Q: What are the target and the starting binder?

A: The target is a nuclear transport factor 2 family protein from Gammaproteobacteria, possibly a single domain of it: MTDVEAIELARAYVALSNSHRAELILPMFSATAVYSSSAVGEFFGSDSIGEMMRGFFTRYPDVFWLAENYRYDNNRVTFDFSLQASAAATGEHLQRQGVERIEFDQDGLIKKLEVKAS

The binder is a nanobody, numbered sequentially along its chain rather than by an antibody scheme: EVQLLESGGGLVQPGGSLRLSCAASGRTDSIADMGWFRQAPGKGREFVATIIVDDGDTYYGDSVKGRFTISRDNSKNTAYLQMNSLRAEDTAVYYCAALAFLRRSSGGKRILAYWGQGTQVTVSS

Predicted complex (target, then binder):
């Protein structure tokens, strides 16, 4: 996998996350992927990740991610992110930022995704 | 490889219509979906619409639902975005995108993401 291919996959992942449709996002994940986030926890396998995503979009139906400073090393893409959202139940604003790292397998599927929110 | 070429952007008055095209070439049999994202200055790429090649299912962003329609001509490997009732906030560069799944001879699959160069849509009086 080239750096260009990996960064284009990461850009696609961020863009598809802004669709708020887990069914559009999950095809990018390996069936055995690990999703690890300091903000929302750790999830094993694409089914568990999908359940988390659907719950998150239900809670924050207007969530929007912005990502920048994509960089590639050894089948991993790291980027800076920010998000804004409003809680559906309370109207409380959520604003979060941090660093995200995506590790791809040999086929370009996400095998590990790490989020370190600040 | 897959190449995506957008066309149909331009300047239009509020309430007007435009039709975008995205022609795919190369290994088009591997394309699983085609869609559009848009980017206004200083913002991320917002989801606009996607069509699934296998079943024709369509998905729309909330800001465009009811106004935009995505379709595909399978014989020409071309997706279309009909944009009606255009508003100033629809002004953006529109990028065609595709996810492709390549079957490997060993039985696995390889995923690739392709993006077009973008076409400018400007809605202004």
């Amino acid at each position: 996998m080239t750096d260009v291919e990996a960064i284009e996959l990461a850009r696609a992942y961020v863009a598809l996350s802004n669709s708020h449709r887990a069914e559009l996002i999950l095809p990018m994940f390996s069936a055995t992927a690990v999703y690890s986030s300091s903000a929302v926890g750790e999830f094993f396998g694409s089914d568990s990740i999908g359940e988390m995503m659907r719950g998150f979009f239900t809670r924050y139906p207007d969530v929007f991610w912005l990502a920048e400073n994509y960089r590639y090393d050894n089948n991993r893409v790291t980027f800076d992110f920010s998000l804004q959202a409003s809680a559906a139940a309370t109207g409380e604003h959520l604003q979060r930022q941090g660093v995200e790292r995506i590790e791809f397998d040999q086929d370009g599927l996400i095998k590990k995704l790490e989020v370190k929110a600040s | 490889e897959v190449q995506l070429l957008e066309s149909g952007g331009g300047l239009v008055q509020p309430g007007g219509s435009l039709r975008l095209s995205c022609a795919a070439s190369g290994r088009t049999d591997s394309i699983a979906d085609m869609g559009w994202f848009r980017q206004a200055p200083g913002k991320g790429r917002e989801f606009v619409a996607t069509i699934i090649v296998d079943d024709g299912d369509t998905y729309y962003g909330d800001s465009v639902k009811g106004r935009f329609t995505i379709s595909r001509d399978n014989s020409k490997n071309t997706a279309y975005l009909q944009m009606n009732s255009l508003r100033a906030e629809d002004t953006a560069v529109y990028y065609c995108a595709a996810l492709a799944f390549l079957r490997r001879s060993s039985g696995g699959k390889r995923i690739l993401a392709y993006w077009g160069q973008g076409t400018q849509v400007t809605v202004s009086s």

All structures and binding effects here are computed, not measured, and may be mistaken.

Q: Where does the nanobody sit?

A: On a largely helical face of the target. Its framework residues Phe37, Phe47 and Trp115 cover a stretch that includes the target's Ala12, Ala15, Leu16 and Leu24. CDR2 lies by the target's Glu23 and Leu24, while CDR3 reaches its Glu5, Leu9, Met28 and the loop around Asp107.

Q: Are Asp57Ile, Arg110Lys and Leu112Phe together worth making in the binder?

A: Probably, yes. A gain in binding is predicted, and this variant becomes the working design. Position 57 in CDR2 has no stable target contact before or after. In CDR3, Lys110 stays against the target's Asp107 but lacks arginine's salt bridge to Glu5, and Phe112 rests on Glu5 as leucine does. The binder's Tyr59 gains contact with the target's Arg21, while its Arg104 loses a salt bridge to Asp107. These contacts do not clearly explain the gain, and no single mutation can take the credit.

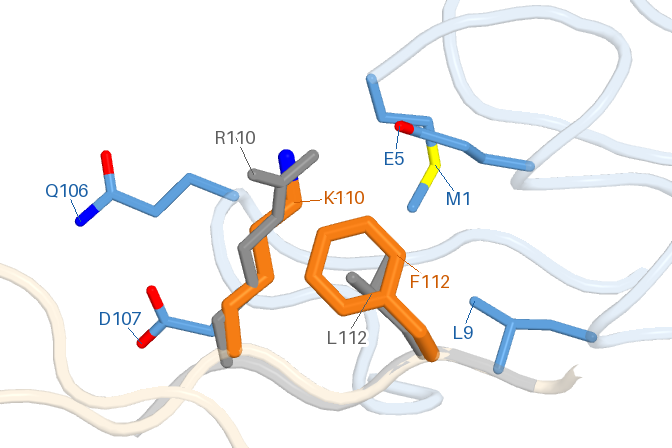
Arg110Lys and Leu112Phe near the target's Glu5 and Asp107, with old side chains in gray, new ones in orange and target residues in blue. In every panel, a dashed line is a polar contact in that particular model; a bond that most other predictions lack is treated as absent in the text.

Q: Rate Tyr59Lys, Leu99Phe and Ala113Asn together: helps, hurts, or neutral?

A: Hurts, and badly, by prediction. No reliable binding arrangement emerges. In the working design, Tyr59 lies against the target's Arg21, Glu23 and Leu24. In CDR3, Leu99 grazes the target's Ala12, Leu16 and Met28, and Ala113 meets its Leu9. Losing the ring or crowding either CDR3 position could be responsible.

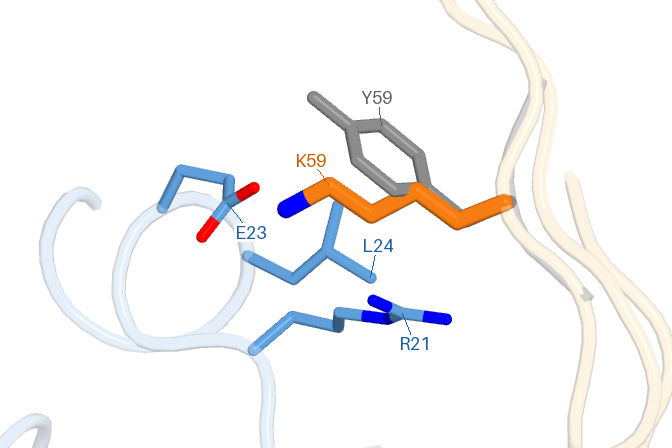
Tyr59Lys, overlaid on the earlier design's pose, beside the target's Arg21, Glu23 and Leu24.

Q: Would Ile111Val tighten or loosen the grip on the target?

A: Loosen it sharply, the predictions say. This CDR3 isoleucine touches the target's Leu9, Met28, Gly108 and Leu109, and forms a backbone-to-backbone hydrogen bond with Asp107. Valine, a carbon shorter, keeps that bond but no longer reaches Met28 or Gly108, probably leaving a hydrophobic patch underfilled. The binder's Trp115 also loses its hydrogen bond to the target's Glu8, although Arg104 regains its salt bridge.

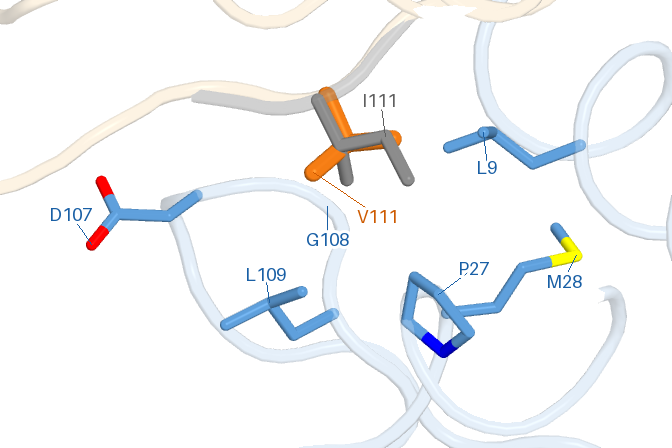
Ile111Val among the target's Leu9, Met28, Gly108 and Leu109.

Q: Is Tyr59Arg worth it?

A: Probably not; binding is predicted to fall steeply, and the nanobody has no dependable placement. Arginine might pair with the target's Glu23, but it also brings positive charge close to Arg21 and removes the flat ring that covers both residues and Leu24. That ring seems to matter.

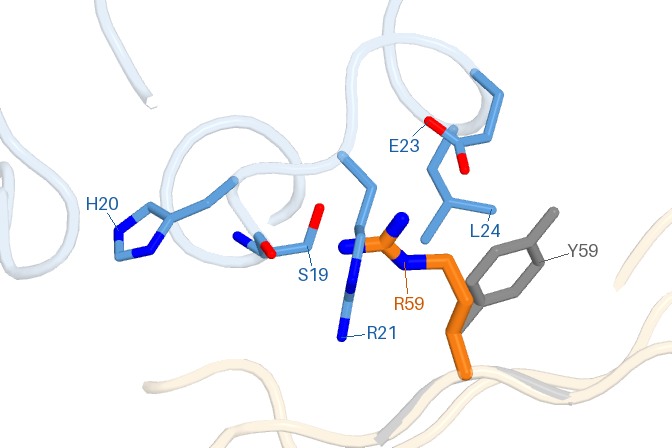
Tyr59Arg, superimposed on the earlier design's pose, near the target's Arg21, Glu23 and Leu24.

Q: How do Leu99Gly, Phe101Gly and Gly108Glu rate as a set?

A: They are predicted to hurt greatly, leaving the binding geometry uncertain. All three CDR3 positions make only light contact in the working design: Leu99 with the target's Ala12, Leu16 and Met28, Phe101 with its Pro27, and the binder's Gly108 with its Asp107. Two new glycines could make the loop floppy, and glutamate could repel Asp107, but these effects cannot be separated.

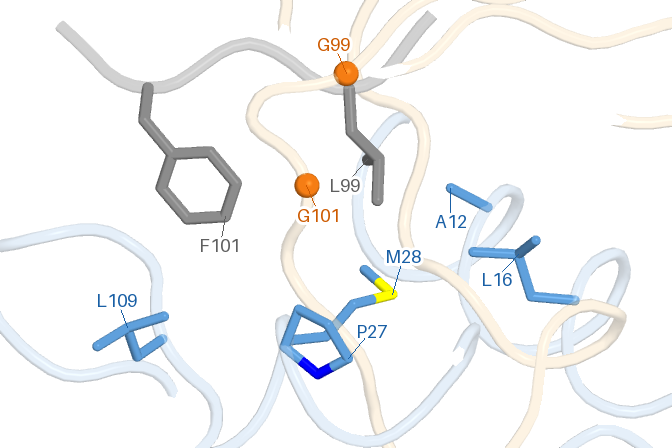
Leu99Gly and Phe101Gly, overlaid on the earlier design's pose, near the target's Leu16, Pro27 and Met28.

Q: Does Lys110Ala tighten or loosen the hold?

A: It is expected to loosen it greatly, with no convincing complex modelled. Lysine lies along the target's Asp107, in an acidic area that also includes Glu5. Alanine gives up both reach and positive charge, and either may be needed here.

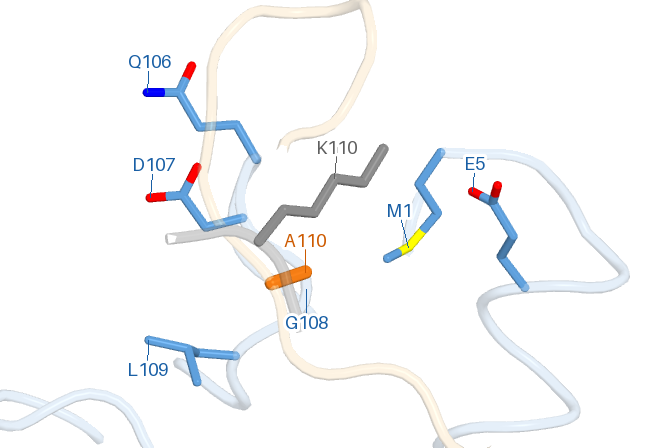
Lys110Ala, placed on the earlier design's pose, near the target's Glu5 and Asp107.

Q: What about Asp33Ile in CDR1? Worth it?

A: Probably, yes. Binding is predicted to improve, so it joins the working design. Neither side chain makes a lasting target contact. Elsewhere, the binder's Arg104 recovers its salt bridge to the target's Asp107, and Ala113 gains contact with the target's Glu8. That bridge also returns with Ile111Val, so it is no guarantee of improvement. The effect is presumably indirect, perhaps through how the binder's loops settle.

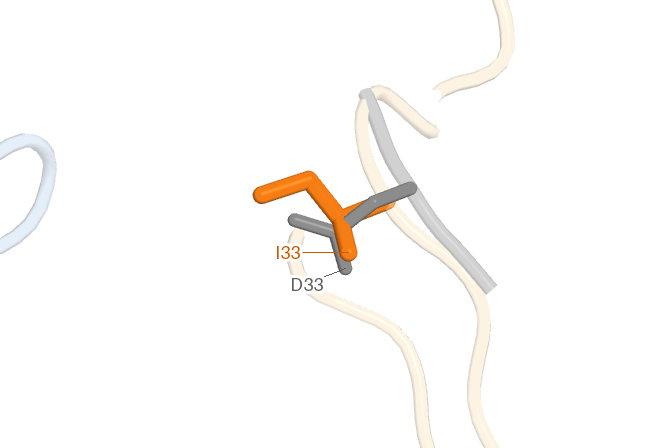
Asp33Ile, with no target residue near enough to be drawn.

Q: Does Ile111Leu help, hurt or make no difference?

A: It helps, by prediction, and is carried into the working design. Leucine keeps the contacts with the target's Leu9, Met28 and Leu109 and the backbone bond to Asp107, giving up only Gly108. The binder's Arg104 adds a hydrogen bond to the backbone of the target's Gln106. Since valine and leucine both lose Gly108, reaching Met28 looks more important, and leucine's branching may fit the patch better than isoleucine's.

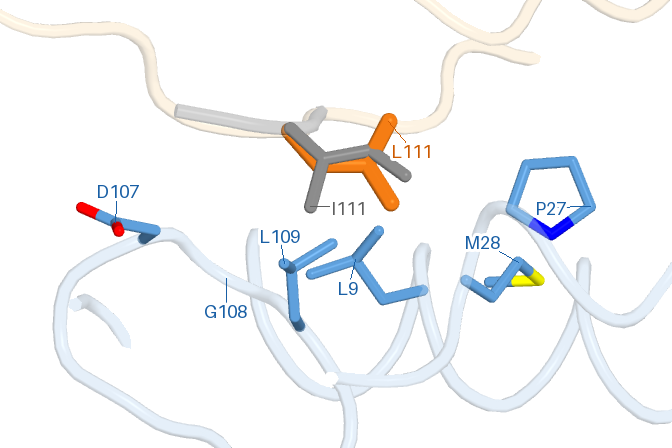
Ile111Leu beside the target's Leu9, Met28 and Leu109.

Q: Would Arg104Trp make the grip tighter or looser?

A: Looser, as modelled. This CDR3 arginine has both the salt bridge to the target's Asp107 and the hydrogen bond to its Gln106 backbone. Tryptophan keeps neither and only brushes Gln106. An uncharged ring appears a poor substitute beside this polar loop.

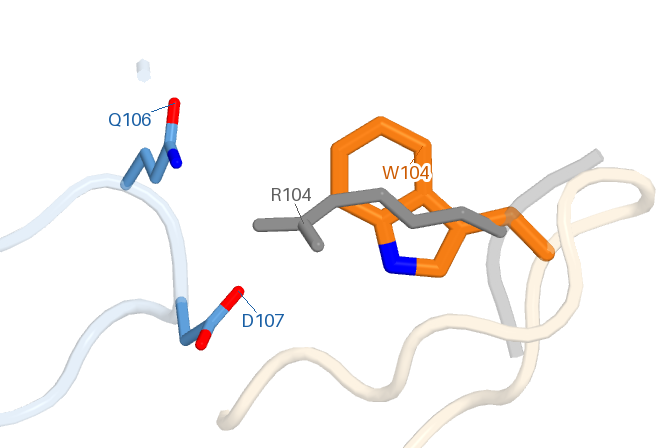
Arg104Trp next to the target's Gln106 and Asp107.

Q: Is Lys110Trp worth making?

A: Probably not; a large drop in binding is predicted. In the current working design, Lys110 touches the target's Met1 and Asp107 and forms a salt bridge with Glu5. Tryptophan leans on Gln106 and Asp107 and cannot form that bridge. Other contacts go too: the binder's Tyr60 with the target's Arg21, Leu99 with Leu16, and Arg104 with the Gln106 backbone. Taken with the alanine result, this suggests a need for a long, positive side chain rather than bulk alone.

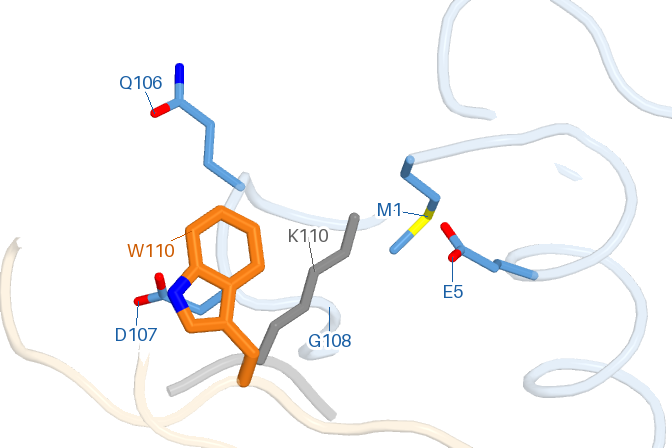
Lys110Trp near the target's Met1, Glu5, Gln106 and Asp107.

Q: Rate Phe112Met.

A: Neutral, by prediction, so the working design keeps phenylalanine. Both side chains rest against the target's Glu5, which suggests that this contact does not require an aromatic ring.

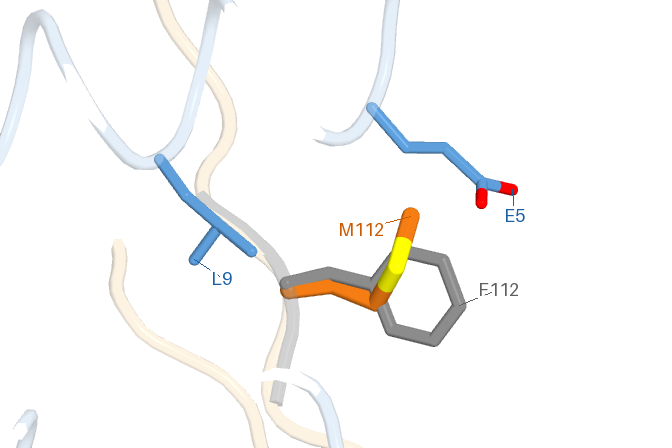
Phe112Met by the target's Glu5 and Leu9.

Q: Would Tyr59Phe, Phe101Ile and Leu111Phe together tighten or loosen binding?

A: Loosen it markedly, the predictions say, with no trustworthy docked arrangement. Position 59 loses its hydroxyl beside the target's Arg21 and Glu23. Position 101 loses a ring that skims the target's Pro27 and Leu109. Position 111 gains a ring where leucine fits against the target's Leu9, Met28 and Leu109. Crowding there is plausible, but no mutation can be singled out.

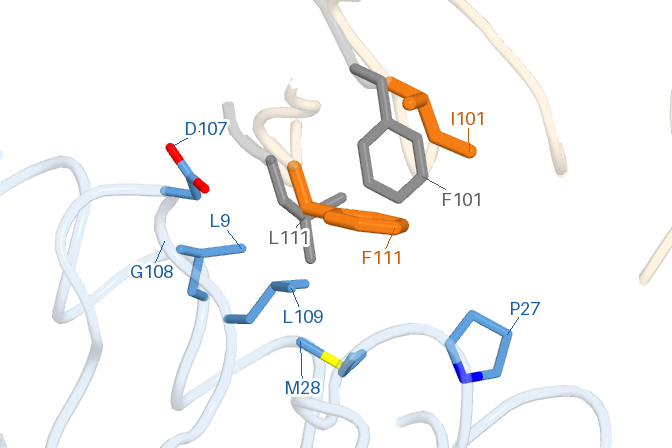
Leu111Phe and Phe101Ile near the target's Leu9, Pro27, Met28 and Leu109.

Q: Is Tyr114Lys worthwhile?

A: Probably not; weaker binding is predicted. Neither residue at this CDR3 position holds a steady contact with the target. The binder's Trp115 gains contact with the target's Glu8, while Tyr60 loses its backbone hydrogen bond to the target's Arg21. The cause is unclear, though the tyrosine may support the loop's shape.

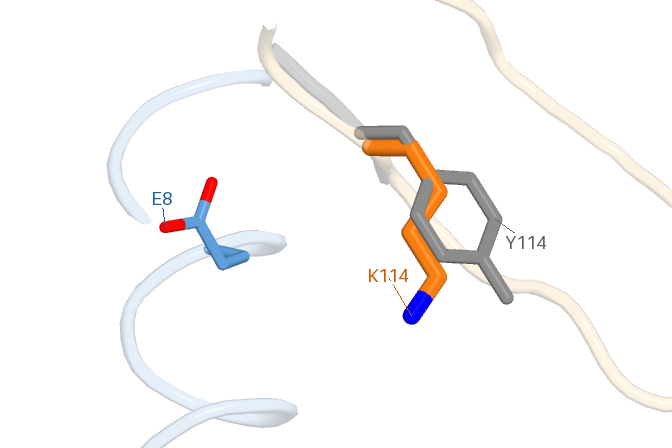
Tyr114Lys with the target's Glu8.

Q: How does Tyr59Asn rate?

A: It is predicted to hurt. Asparagine adds a hydrogen bond to the target's Arg21 and still touches Arg21 and Leu24, but loses Glu23. The penalty is smaller than with arginine, yet the new bond apparently cannot replace tyrosine's broad coverage.

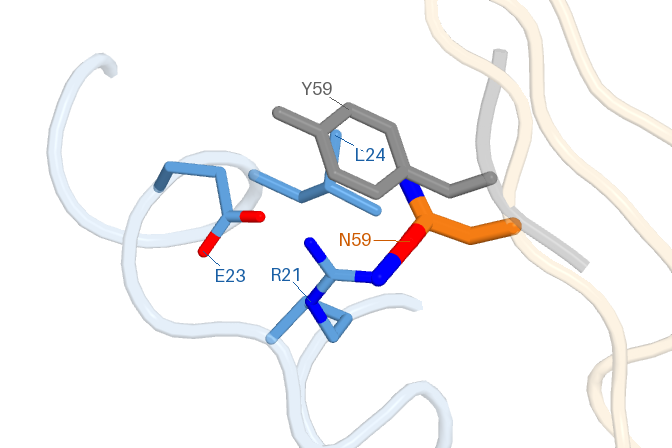
Tyr59Asn beside the target's Arg21, Glu23 and Leu24.

Q: Tighter or looser with Tyr114His?

A: Looser is the expectation. Histidine just reaches the target's Glu8, whereas tyrosine has no stable target contact, so the contacts do not explain the loss. As with lysine, a role for tyrosine within the binder would fit.

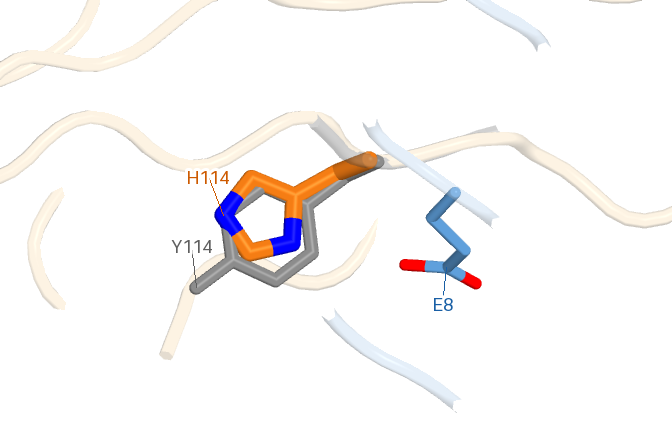
Tyr114His near the target's Glu8.

Q: And Ala113Tyr, is that worth it?

A: Probably not; binding is predicted to fall a long way, and the complex cannot be modelled with confidence. Alanine sits against the target's Leu9, where the helix probably leaves too little room for a ring. The earlier variant containing Ala113Asn is consistent with that, though it carries other mutations.

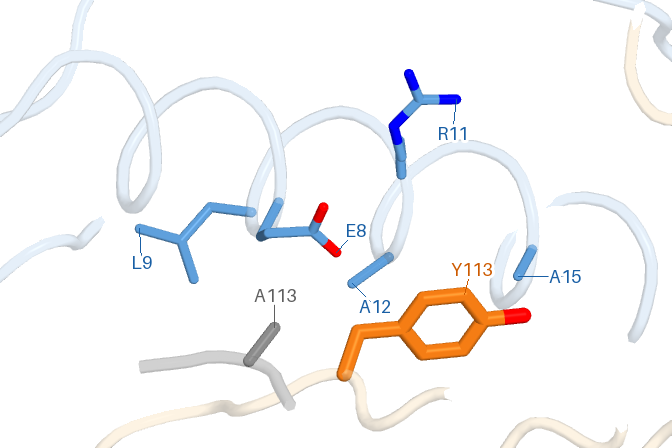
Ala113Tyr, overlaid on the earlier design's pose, by the target's Glu8, Leu9 and Ala12.

Q: Which design comes out best overall?

A: The working design carrying Asp33Ile, Asp57Ile, Arg110Lys, Ile111Leu and Leu112Phe. It is predicted to bind far better than the start, and its interface is modelled with confidence.

Its sequence is: EVQLLESGGGLVQPGGSLRLSCAASGRTDSIAIMGWFRQAPGKGREFVATIIVDDGITYYGDSVKGRFTISRDNSKNTAYLQMNSLRAEDTAVYYCAALAFLRRSSGGKKLFAYWGQGTQVTVSS

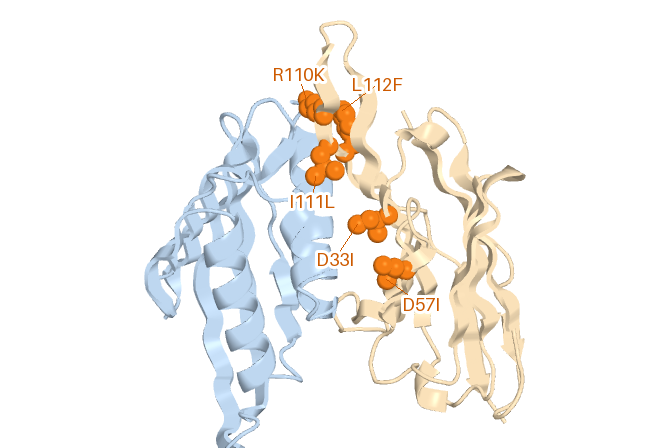
The whole final complex, with the target in pale blue, the binder in pale orange and side chains that differ from the start as orange spheres.

Q: What does this target want from a binder?

A: The predictions favor a well-fitted hydrophobic center with positive charge beside it. Binder position 111 does best as leucine, against the target's Leu9, Met28 and Leu109. Lys110 and Arg104 suit the target's acidic Glu5 and Asp107, and Tyr59 covers its Arg21, Glu23 and Leu24. The framework's Phe37, Phe47 and Trp115 cover the helical face, though no variant tests them.

Elsewhere in the binder, the predictions favor a small residue at 113, tyrosine at 114 and isoleucine over aspartate at 33, while 112 accepts phenylalanine or methionine. They weigh against shortening 111, removing the positive charge at 104 or 110, trading the ring at 59 for a charged or small polar side chain, and adding bulk at 113.